How does a binder grip a surface that is largely helical, where small alanines and greasy side chains lie among charged arginines and carboxylates? It has to cover nonpolar patches while leaving charges with either a partner or water. That is the problem posed by this site on a SHOCT domain-containing protein from Rhodococcus.

The target sequence, which may be one domain of the protein: MSTVRATPDNEIAARLAAEFEGHIPKYRIEAVIAGCFADLRGIPAPDLPELGERLARQRLLDLIVRGQDMAIRAREAQLAAQHATDQYIRQVTGGSADDQIADAKALHESGAITAAEFEQLEARALEQKTLRRGEIPSR

The starting design, a helical minibinder of 85 residues: MSEEEAIEKLRKDFEEHLKRLEKAVDYYQKTSSESRKKLVKLFIENKIKFLRIKIDQAGDAFSEEVKEELEKLYNEKTEKLLKLI

A model of the two together, with the target as the first chain:
Amino acid sequence: MSTVRATPDNEIAARLAAEFEGHIPKYRIEAVIAGCFADLRGIPAPDLPELGERLARQRLLDLIVRGQDMAIRAREAQLAAQHATDQYIRQVTGGSADDQIADAKALHESGAITAAEFEQLEARALEQKTLRRGEIPSR
Amino acid sequence: MSEEEAIEKLRKDFEEHLKRLEKAVDYYQKTSSESRKKLVKLFIENKIKFLRIKIDQAGDAFSEEVKEELEKLYNEKTEKLLKLI
């Protein structure tokens, strides 16, 4: 029986998958393990399981730290549309809510913004219209 | 979901964002409305930041090879587009 197809130890994969469950997707854990054993090809076979598991664990821990940074950056990407809405309102002075909605609708119909981005602009314009009417009746 | 499926979903989503960027730049060039020009330019600028973040995320989530693939797609699409704004 041929001994190996250069696959990682199934017990190592199972331990690391259990250890990092909920933090790193399984396919990513498997890819890290495979990369670690590929990087260790020159290491004598008796040392390989222990070194491979230690290296893989360290790389997975490093991914968790970087994952916090990625979560922050992903949040920044999600806020980009909200920032565009706020910047538009600040830069387009004097326009009525109806004008702002018409502008947003034109952009949406052209495909330049998504339906979700249009809905955010519409909601913001209507919010500002409501606040202005609340101030005006007090006169 | 397999790694290959996750990468393909990422690539498809990234290309869709590039397509929207192209439409936004086209709208910017064609509209005579100054208010609409200002609005769409803000979305263009925010989309560029978003795409740069997605490229970096691809490297962290998958590999340098995947990051380089997305960066090539981004550069090919945007090289001429950004000169128009």

Each variant carries one mutation and is compared with the running best, initially the starting design. All structures and outcomes come from computation, and none from experiment.

## Position 43, leucine

What happens if we change the binder's phenylalanine 43 to leucine, in helix 2?

Result: The variant ranks worse. Phe43 rests against target Ile113, Glu117 and Leu121, whereas the leucine variant cannot be placed with confidence. Leucine is also nonpolar, so the ring's size and shape probably matter.

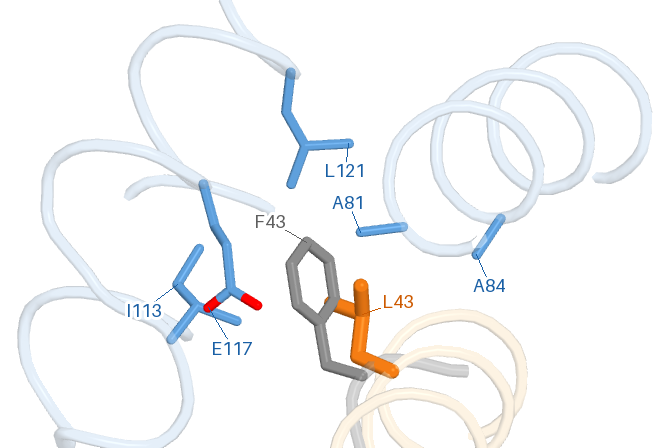
Phenylalanine 43 to leucine near target Ile113, Glu117 and Leu121, with the old side chain gray, the new one orange and target residues blue. These views use one predicted model apiece and draw its polar contacts as dashes; a bond that most other predictions lack is treated as absent in the text.

## Position 50, tryptophan

What does a larger ring do, with phenylalanine 50 to tryptophan in helix 2?

Result: The ranking is about the same. Phe50 has no consistent partner, while tryptophan reaches target Ala74. Binder Arg20, however, loses its hydrogen bond to the backbone of target Gly111, and the two changes may cancel.

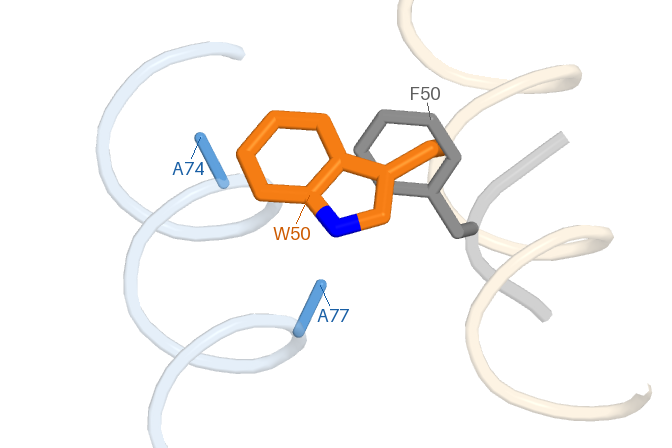
Phenylalanine 50 to tryptophan, with target Ala74 and Ala77.

## Position 46, glutamate

How does asparagine 46 to glutamate fare, on the same helix?

Result: It is predicted to diminish binding. Asparagine only grazes target Ala80 and Ala84, while glutamate lies against Ala81, whose methyl group offers a charge no partner. Binder Tyr27 gains target Ala112, but binder Arg20 loses its hydrogen bond to Gly111, and binder Asp56 its salt bridge to target Arg73.

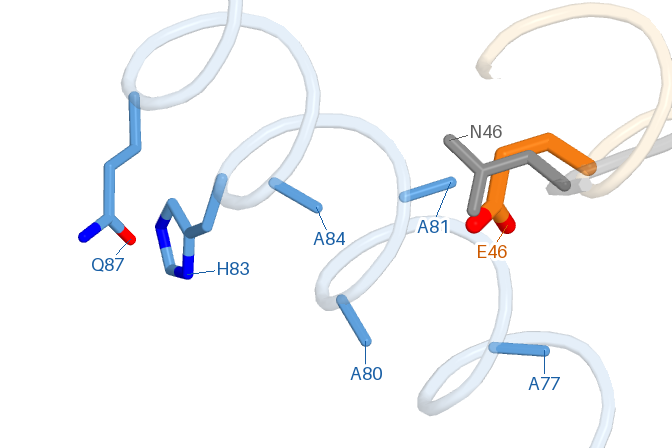
Asparagine 46 to glutamate, with target Ala80, Ala81 and Ala84.

## Position 20, tyrosine

Over in helix 1, what follows from arginine 20 to tyrosine?

Result: The rank hardly moves. Arginine hydrogen-bonds to the backbone of target Gly111 and touches Thr114; tyrosine instead lies across Gly111, Ile113 and Thr114. Among other adjustments, binder Lys47 gains a hydrogen bond to the backbone of target Ala112. This loop seems to accept either arrangement.

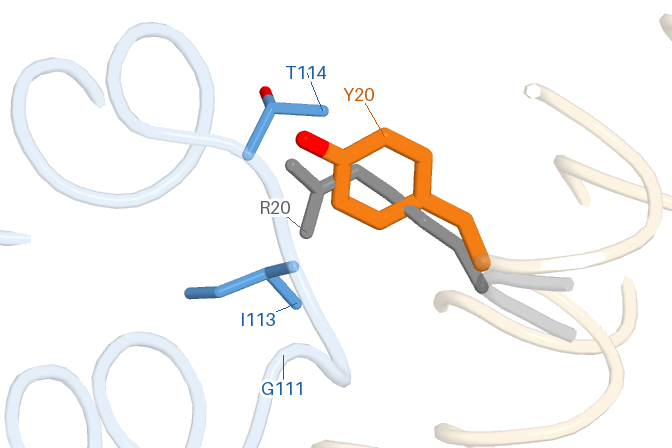
Arginine 20 to tyrosine, with target Gly111, Ile113 and Thr114.

## Position 42, isoleucine

Does swapping isomers matter, as in leucine 42 to isoleucine in helix 2?

Result: The variant ranks better and becomes the running best. Both side chains touch target Ala84 and Tyr88, so the contacts do not explain the gain. Isoleucine branches closer to the backbone and may fit this nonpolar surface more snugly.

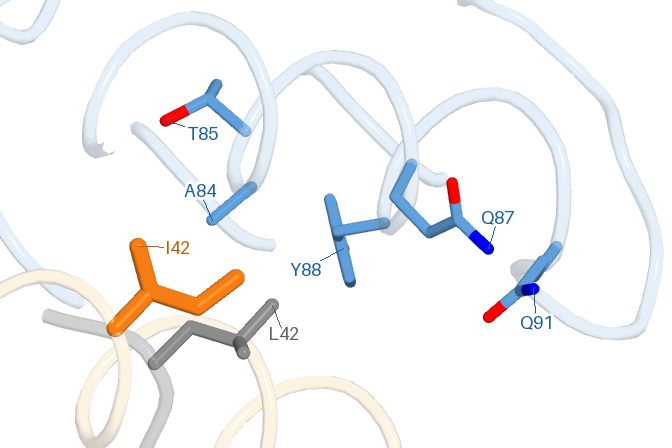
Leucine 42 to isoleucine, with target Ala84 and Tyr88.

## Position 43, tyrosine

What does one added hydroxyl do, in phenylalanine 43 to tyrosine?

Result: This ranks far worse. Phenylalanine's seat on target Ile113, Glu117 and Leu121 gives way to an uncertain binding arrangement. Taken with the leucine variant, this suggests a close-fitting site that suits neither a smaller side chain nor a longer, polar-tipped one.

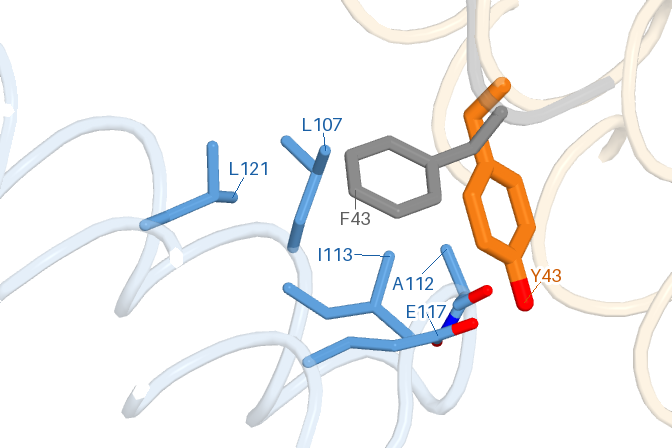
Phenylalanine 43 to tyrosine, laid onto the earlier design's pose, with target Ile113, Glu117 and Leu121.

## Position 40, tyrosine

What about valine 40 to tyrosine, a turn back along helix 2?

Result: The mutation is predicted to diminish binding greatly. Valine nestles against target Leu107, while the tyrosine variant yields no reliable model of the complex. A bulky ring probably lacks room here.

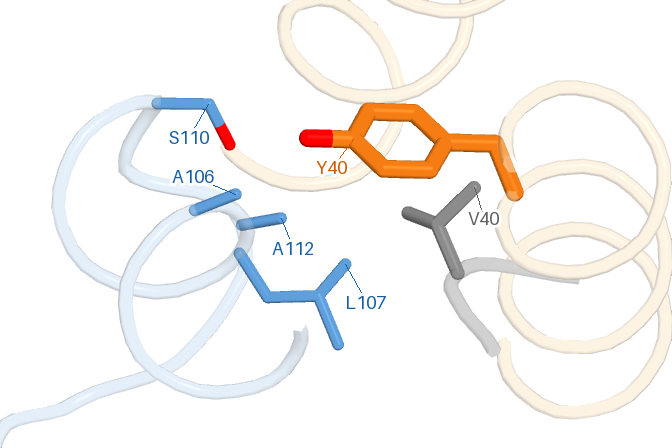
Valine 40 to tyrosine, with target Leu107, Ser110 and Ala112.

## Position 27, leucine

How does the binder respond to tyrosine 27 to leucine, in helix 1?

Result: It ranks far worse. Leucine keeps tyrosine's partners, target Leu107 and Ser110, and adds Ala106, but the binder shifts. Binder Glu3 and Ala6 leave the target's own Tyr27, and binder Arg20 loses its hydrogen bond to Gly111. The broad ring may hold helix 1 at the spacing those contacts need.

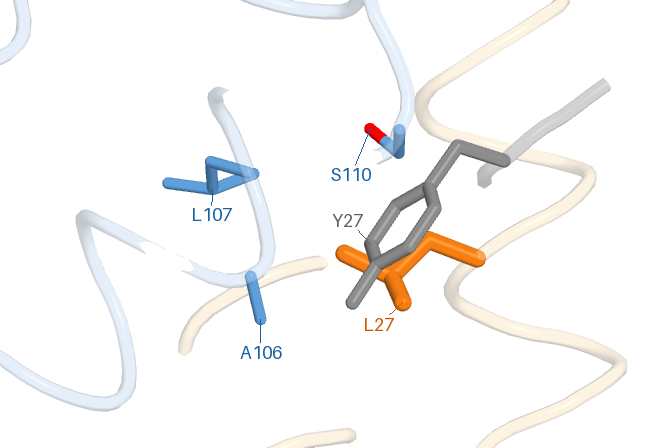
Binder tyrosine 27 to leucine, with target Ala106, Leu107 and Ser110.

## Position 39, glutamate

What comes of leucine 39 to glutamate, in helix 2?

Result: A large drop in binding is predicted. Leucine sits among target Tyr88, Asp103, Leu107 and Leu121; with glutamate, no dependable pose emerges. Burying a carboxylate among nonpolar groups, and beside another acid, is likely to be costly.

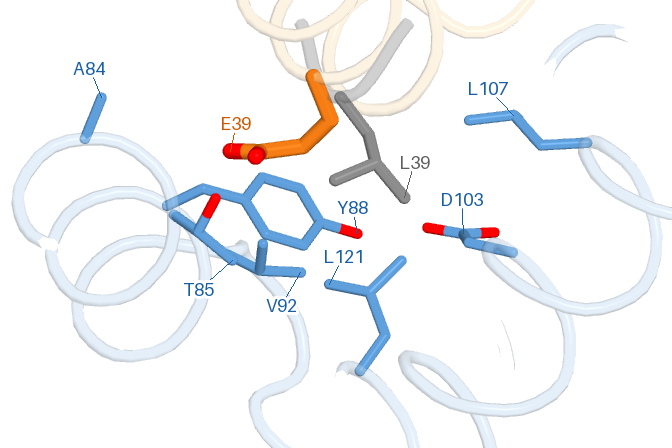
Leucine 39 to glutamate, laid onto the earlier design's pose, with target Tyr88, Asp103, Leu107 and Leu121.

## Position 36, tyrosine

What if we change arginine 36 to tyrosine, also in helix 2?

Result: The variant ranks far worse. Arginine forms a salt bridge with target Asp103 and touches Ala106. Tyrosine hydrogen-bonds to Asp103 and leans on Tyr88 and Leu107, but the binder moves and helix 1 sheds contacts. A neutral hydrogen bond seems a poor substitute for the charge pair, and the ring's bulk may add strain.

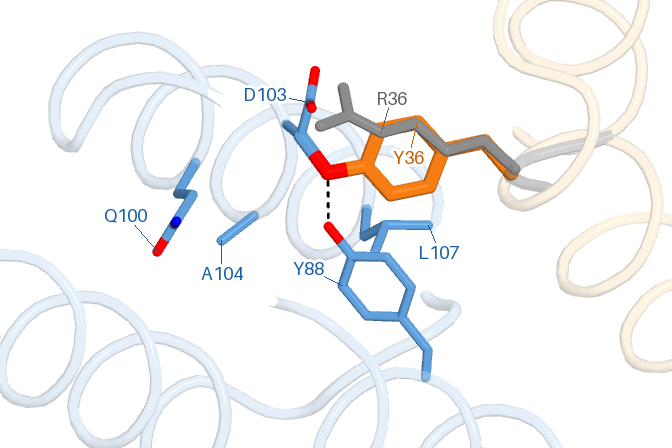
Arginine 36 to tyrosine, with the old binder laid onto the new pose, and target Tyr88, Asp103 and Leu107.

## Position 60, isoleucine

At the far end of helix 2, what is the effect of aspartate 60 to isoleucine?

Result: It is predicted to boost binding, and Ile60 joins Ile42 in the running best. Aspartate's salt bridge to target Arg66 disappears, but isoleucine packs against Arg66, Gly67 and Met70. The backbone hydrogen bond to target Arg28 survives, and binder Gly59 adds another, though binder Ala6 leaves target Tyr27. Nonpolar packing and backbone bonding apparently outweigh this charge pair.

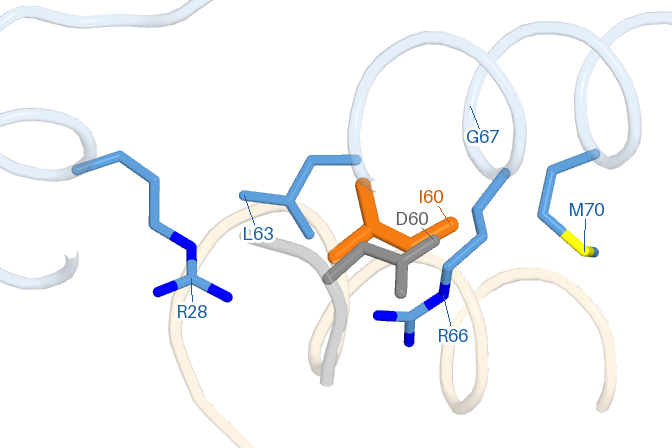
Aspartate 60 to isoleucine, with target Arg28, Arg66, Gly67 and Met70.

## Position 24, glycine

What does removing a methyl group do, with alanine 24 to glycine in helix 1?

Result: The variant ranks better, so Gly24 is carried forward. Alanine presses on target Ala112, which glycine merely brushes. Less contact does not explain a gain, and glycine usually destabilizes helices, but the extra room may let the target's loop settle against the binder.

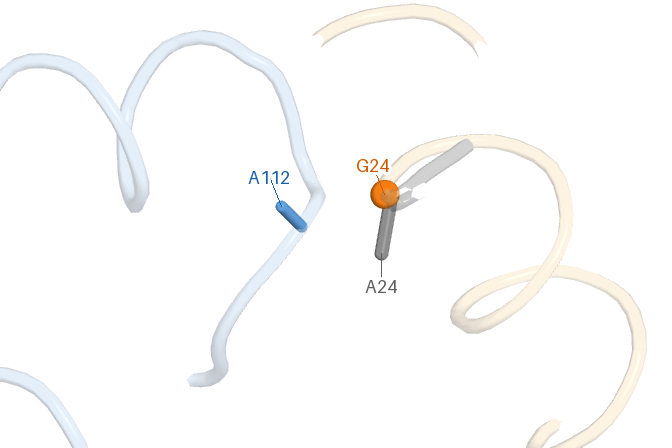
Alanine 24 to glycine, with target Ala112.

## Position 53, arginine

Where does isoleucine 53 to arginine, in helix 2, leave the design?

Result: It ranks worse. Isoleucine covers target Met70 and Ala74, whereas arginine touches Ala74 and Ala77, and binder Phe43 loses contact with target Thr85. A positive charge probably suits this nonpolar patch poorly, especially with target Arg73 nearby.

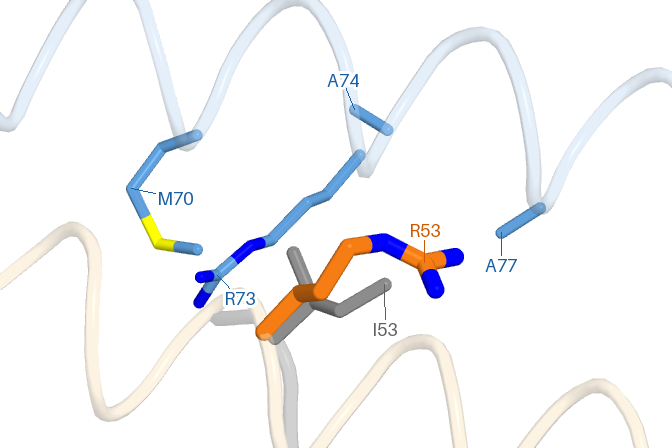
Isoleucine 53 to arginine, with target Met70, Arg73, Ala74 and Ala77.

## Position 75, aspartate

Turning to helix 3, what about asparagine 75 to aspartate?

Result: Predicted binding is essentially unchanged. Neither residue makes lasting contact with the target, which is probably why the added charge matters so little.

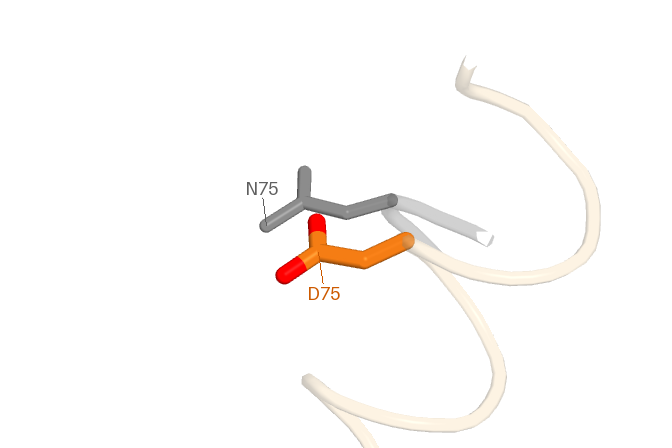
Asparagine 75 to aspartate, with no target residue close enough to draw.

## Position 35, asparagine

How does serine 35 to asparagine, early in helix 2, compare?

Result: The two rank about equally. Serine hydrogen-bonds to target Asp103, while asparagine only skims Tyr88, Val92 and Asp103. The bond appears dispensable, perhaps because binder Arg36 also engages that aspartate.

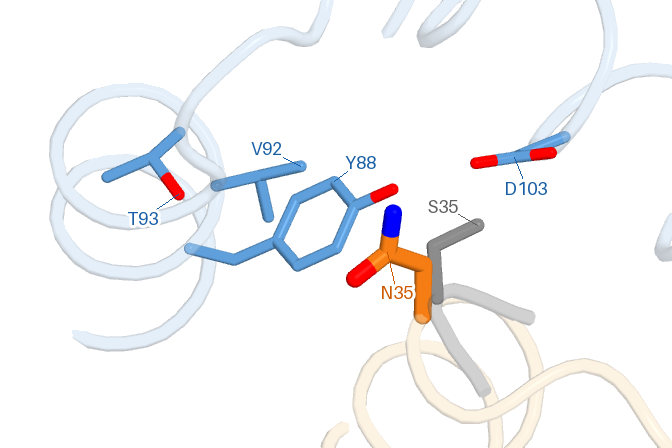
Serine 35 to asparagine, with target Tyr88, Val92 and Asp103.

## Position 38, serine

What follows when we shorten lysine 38 to serine, a turn further on?

Result: The variant ranks about level with the running best. Lysine lies against target Val92, serine scarcely reaches Tyr88, and binder Phe43 loses target Thr85. These contacts seem to contribute little.

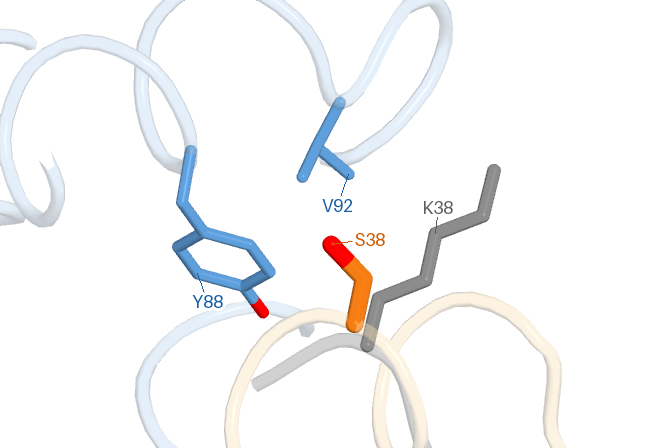
Lysine 38 to serine, with target Tyr88 and Val92.

## Position 46, tyrosine

What does asparagine 46 to tyrosine do?

Result: This variant ranks better and takes over as the running best. Asparagine now touches only target Ala81, whereas tyrosine spreads over Ala77, Gln78 and Ala81. Binder Ile53 gains target Arg73, while binder Phe43 and Ile60 lose Thr85 and Met70, respectively. Small alanines plausibly make a shallow bed for a ring, while offering little to the glutamate tried earlier.

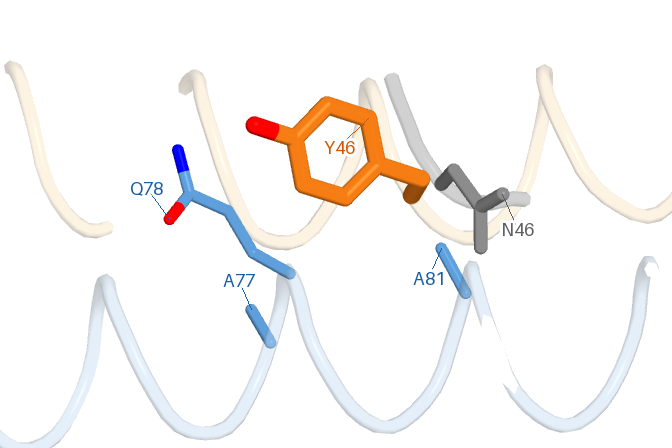
Asparagine 46 to tyrosine, with target Ala77, Gln78 and Ala81.

## Position 36, leucine

How does arginine 36 to leucine perform?

Result: The mutation is predicted to diminish binding. Leucine touches target Asp103 and Leu107, and binder Ser35 gains a hydrogen bond to target Tyr88, but arginine's salt bridge to Asp103 is gone. Both replacements here remove that bridge and rank worse, which points to the value of the charge.

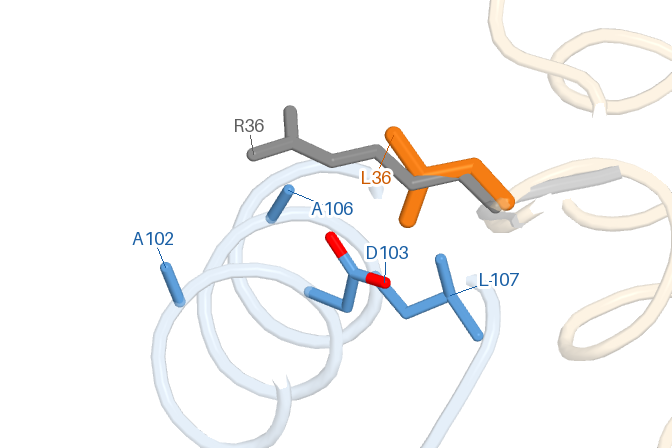
Arginine 36 to leucine, with target Asp103, Ala106 and Leu107.

## Position 43, aspartate

And what of phenylalanine 43 to aspartate?

Result: It ranks far worse, and the model no longer settles on a convincing complex. Where the ring covers target Ile113, Glu117 and Leu121, aspartate would likely leave a gap and bring like charges together. As with leucine and tyrosine, the site seems to prefer a wholly nonpolar ring.

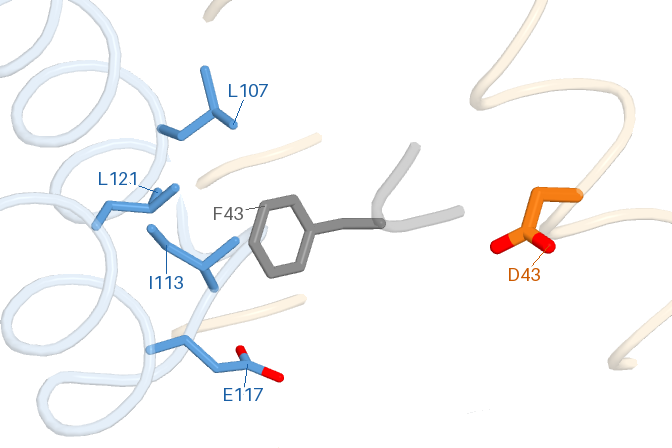
Phenylalanine 43 to aspartate, laid onto the earlier design's pose, with target Ile113, Glu117 and Leu121.

## What this target wants

The best design overall combines leucine 42 to isoleucine, aspartate 60 to isoleucine, alanine 24 to glycine and asparagine 46 to tyrosine. It ranks far better than the start, and its interface is predicted with confidence.

Its sequence: MSEEEAIEKLRKDFEEHLKRLEKGVDYYQKTSSESRKKLVKIFIEYKIKFLRIKIDQAGIAFSEEVKEELEKLYNEKTEKLLKLI

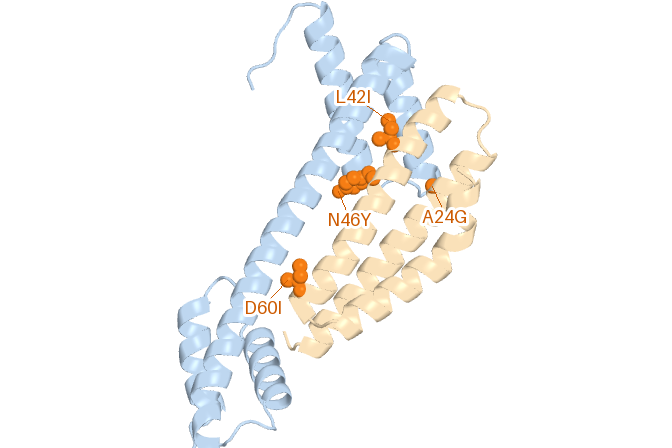
The final complex, with the target pale blue, the binder pale orange and side chains that differ from the start as orange spheres.

The predictions favor a closely fitted nonpolar core on binder helix 2: Leu39, a compact Val40, Ile42 and Phe43, set against target Ala84, Tyr88, Leu107, Ile113 and Leu121. Beside it, they favor a positive Arg36 paired with target Asp103. Further along, they prefer an aromatic Tyr46 over the target's alanines, and nonpolar Ile53 and Ile60 near target Ala74 and Gly67, with the binder's backbone bonding to target Arg28. On helix 1, they favor a ring at position 27 and minimal bulk at 24.

Binder positions 20, 35, 38, 50 and 75 tolerate the substitutions tried. The predictions argue against acids at 39, 43 and 46, arginine at 53, bulk at 40, losing the charge at 36 or the ring at 27, and even conservative changes to Phe43.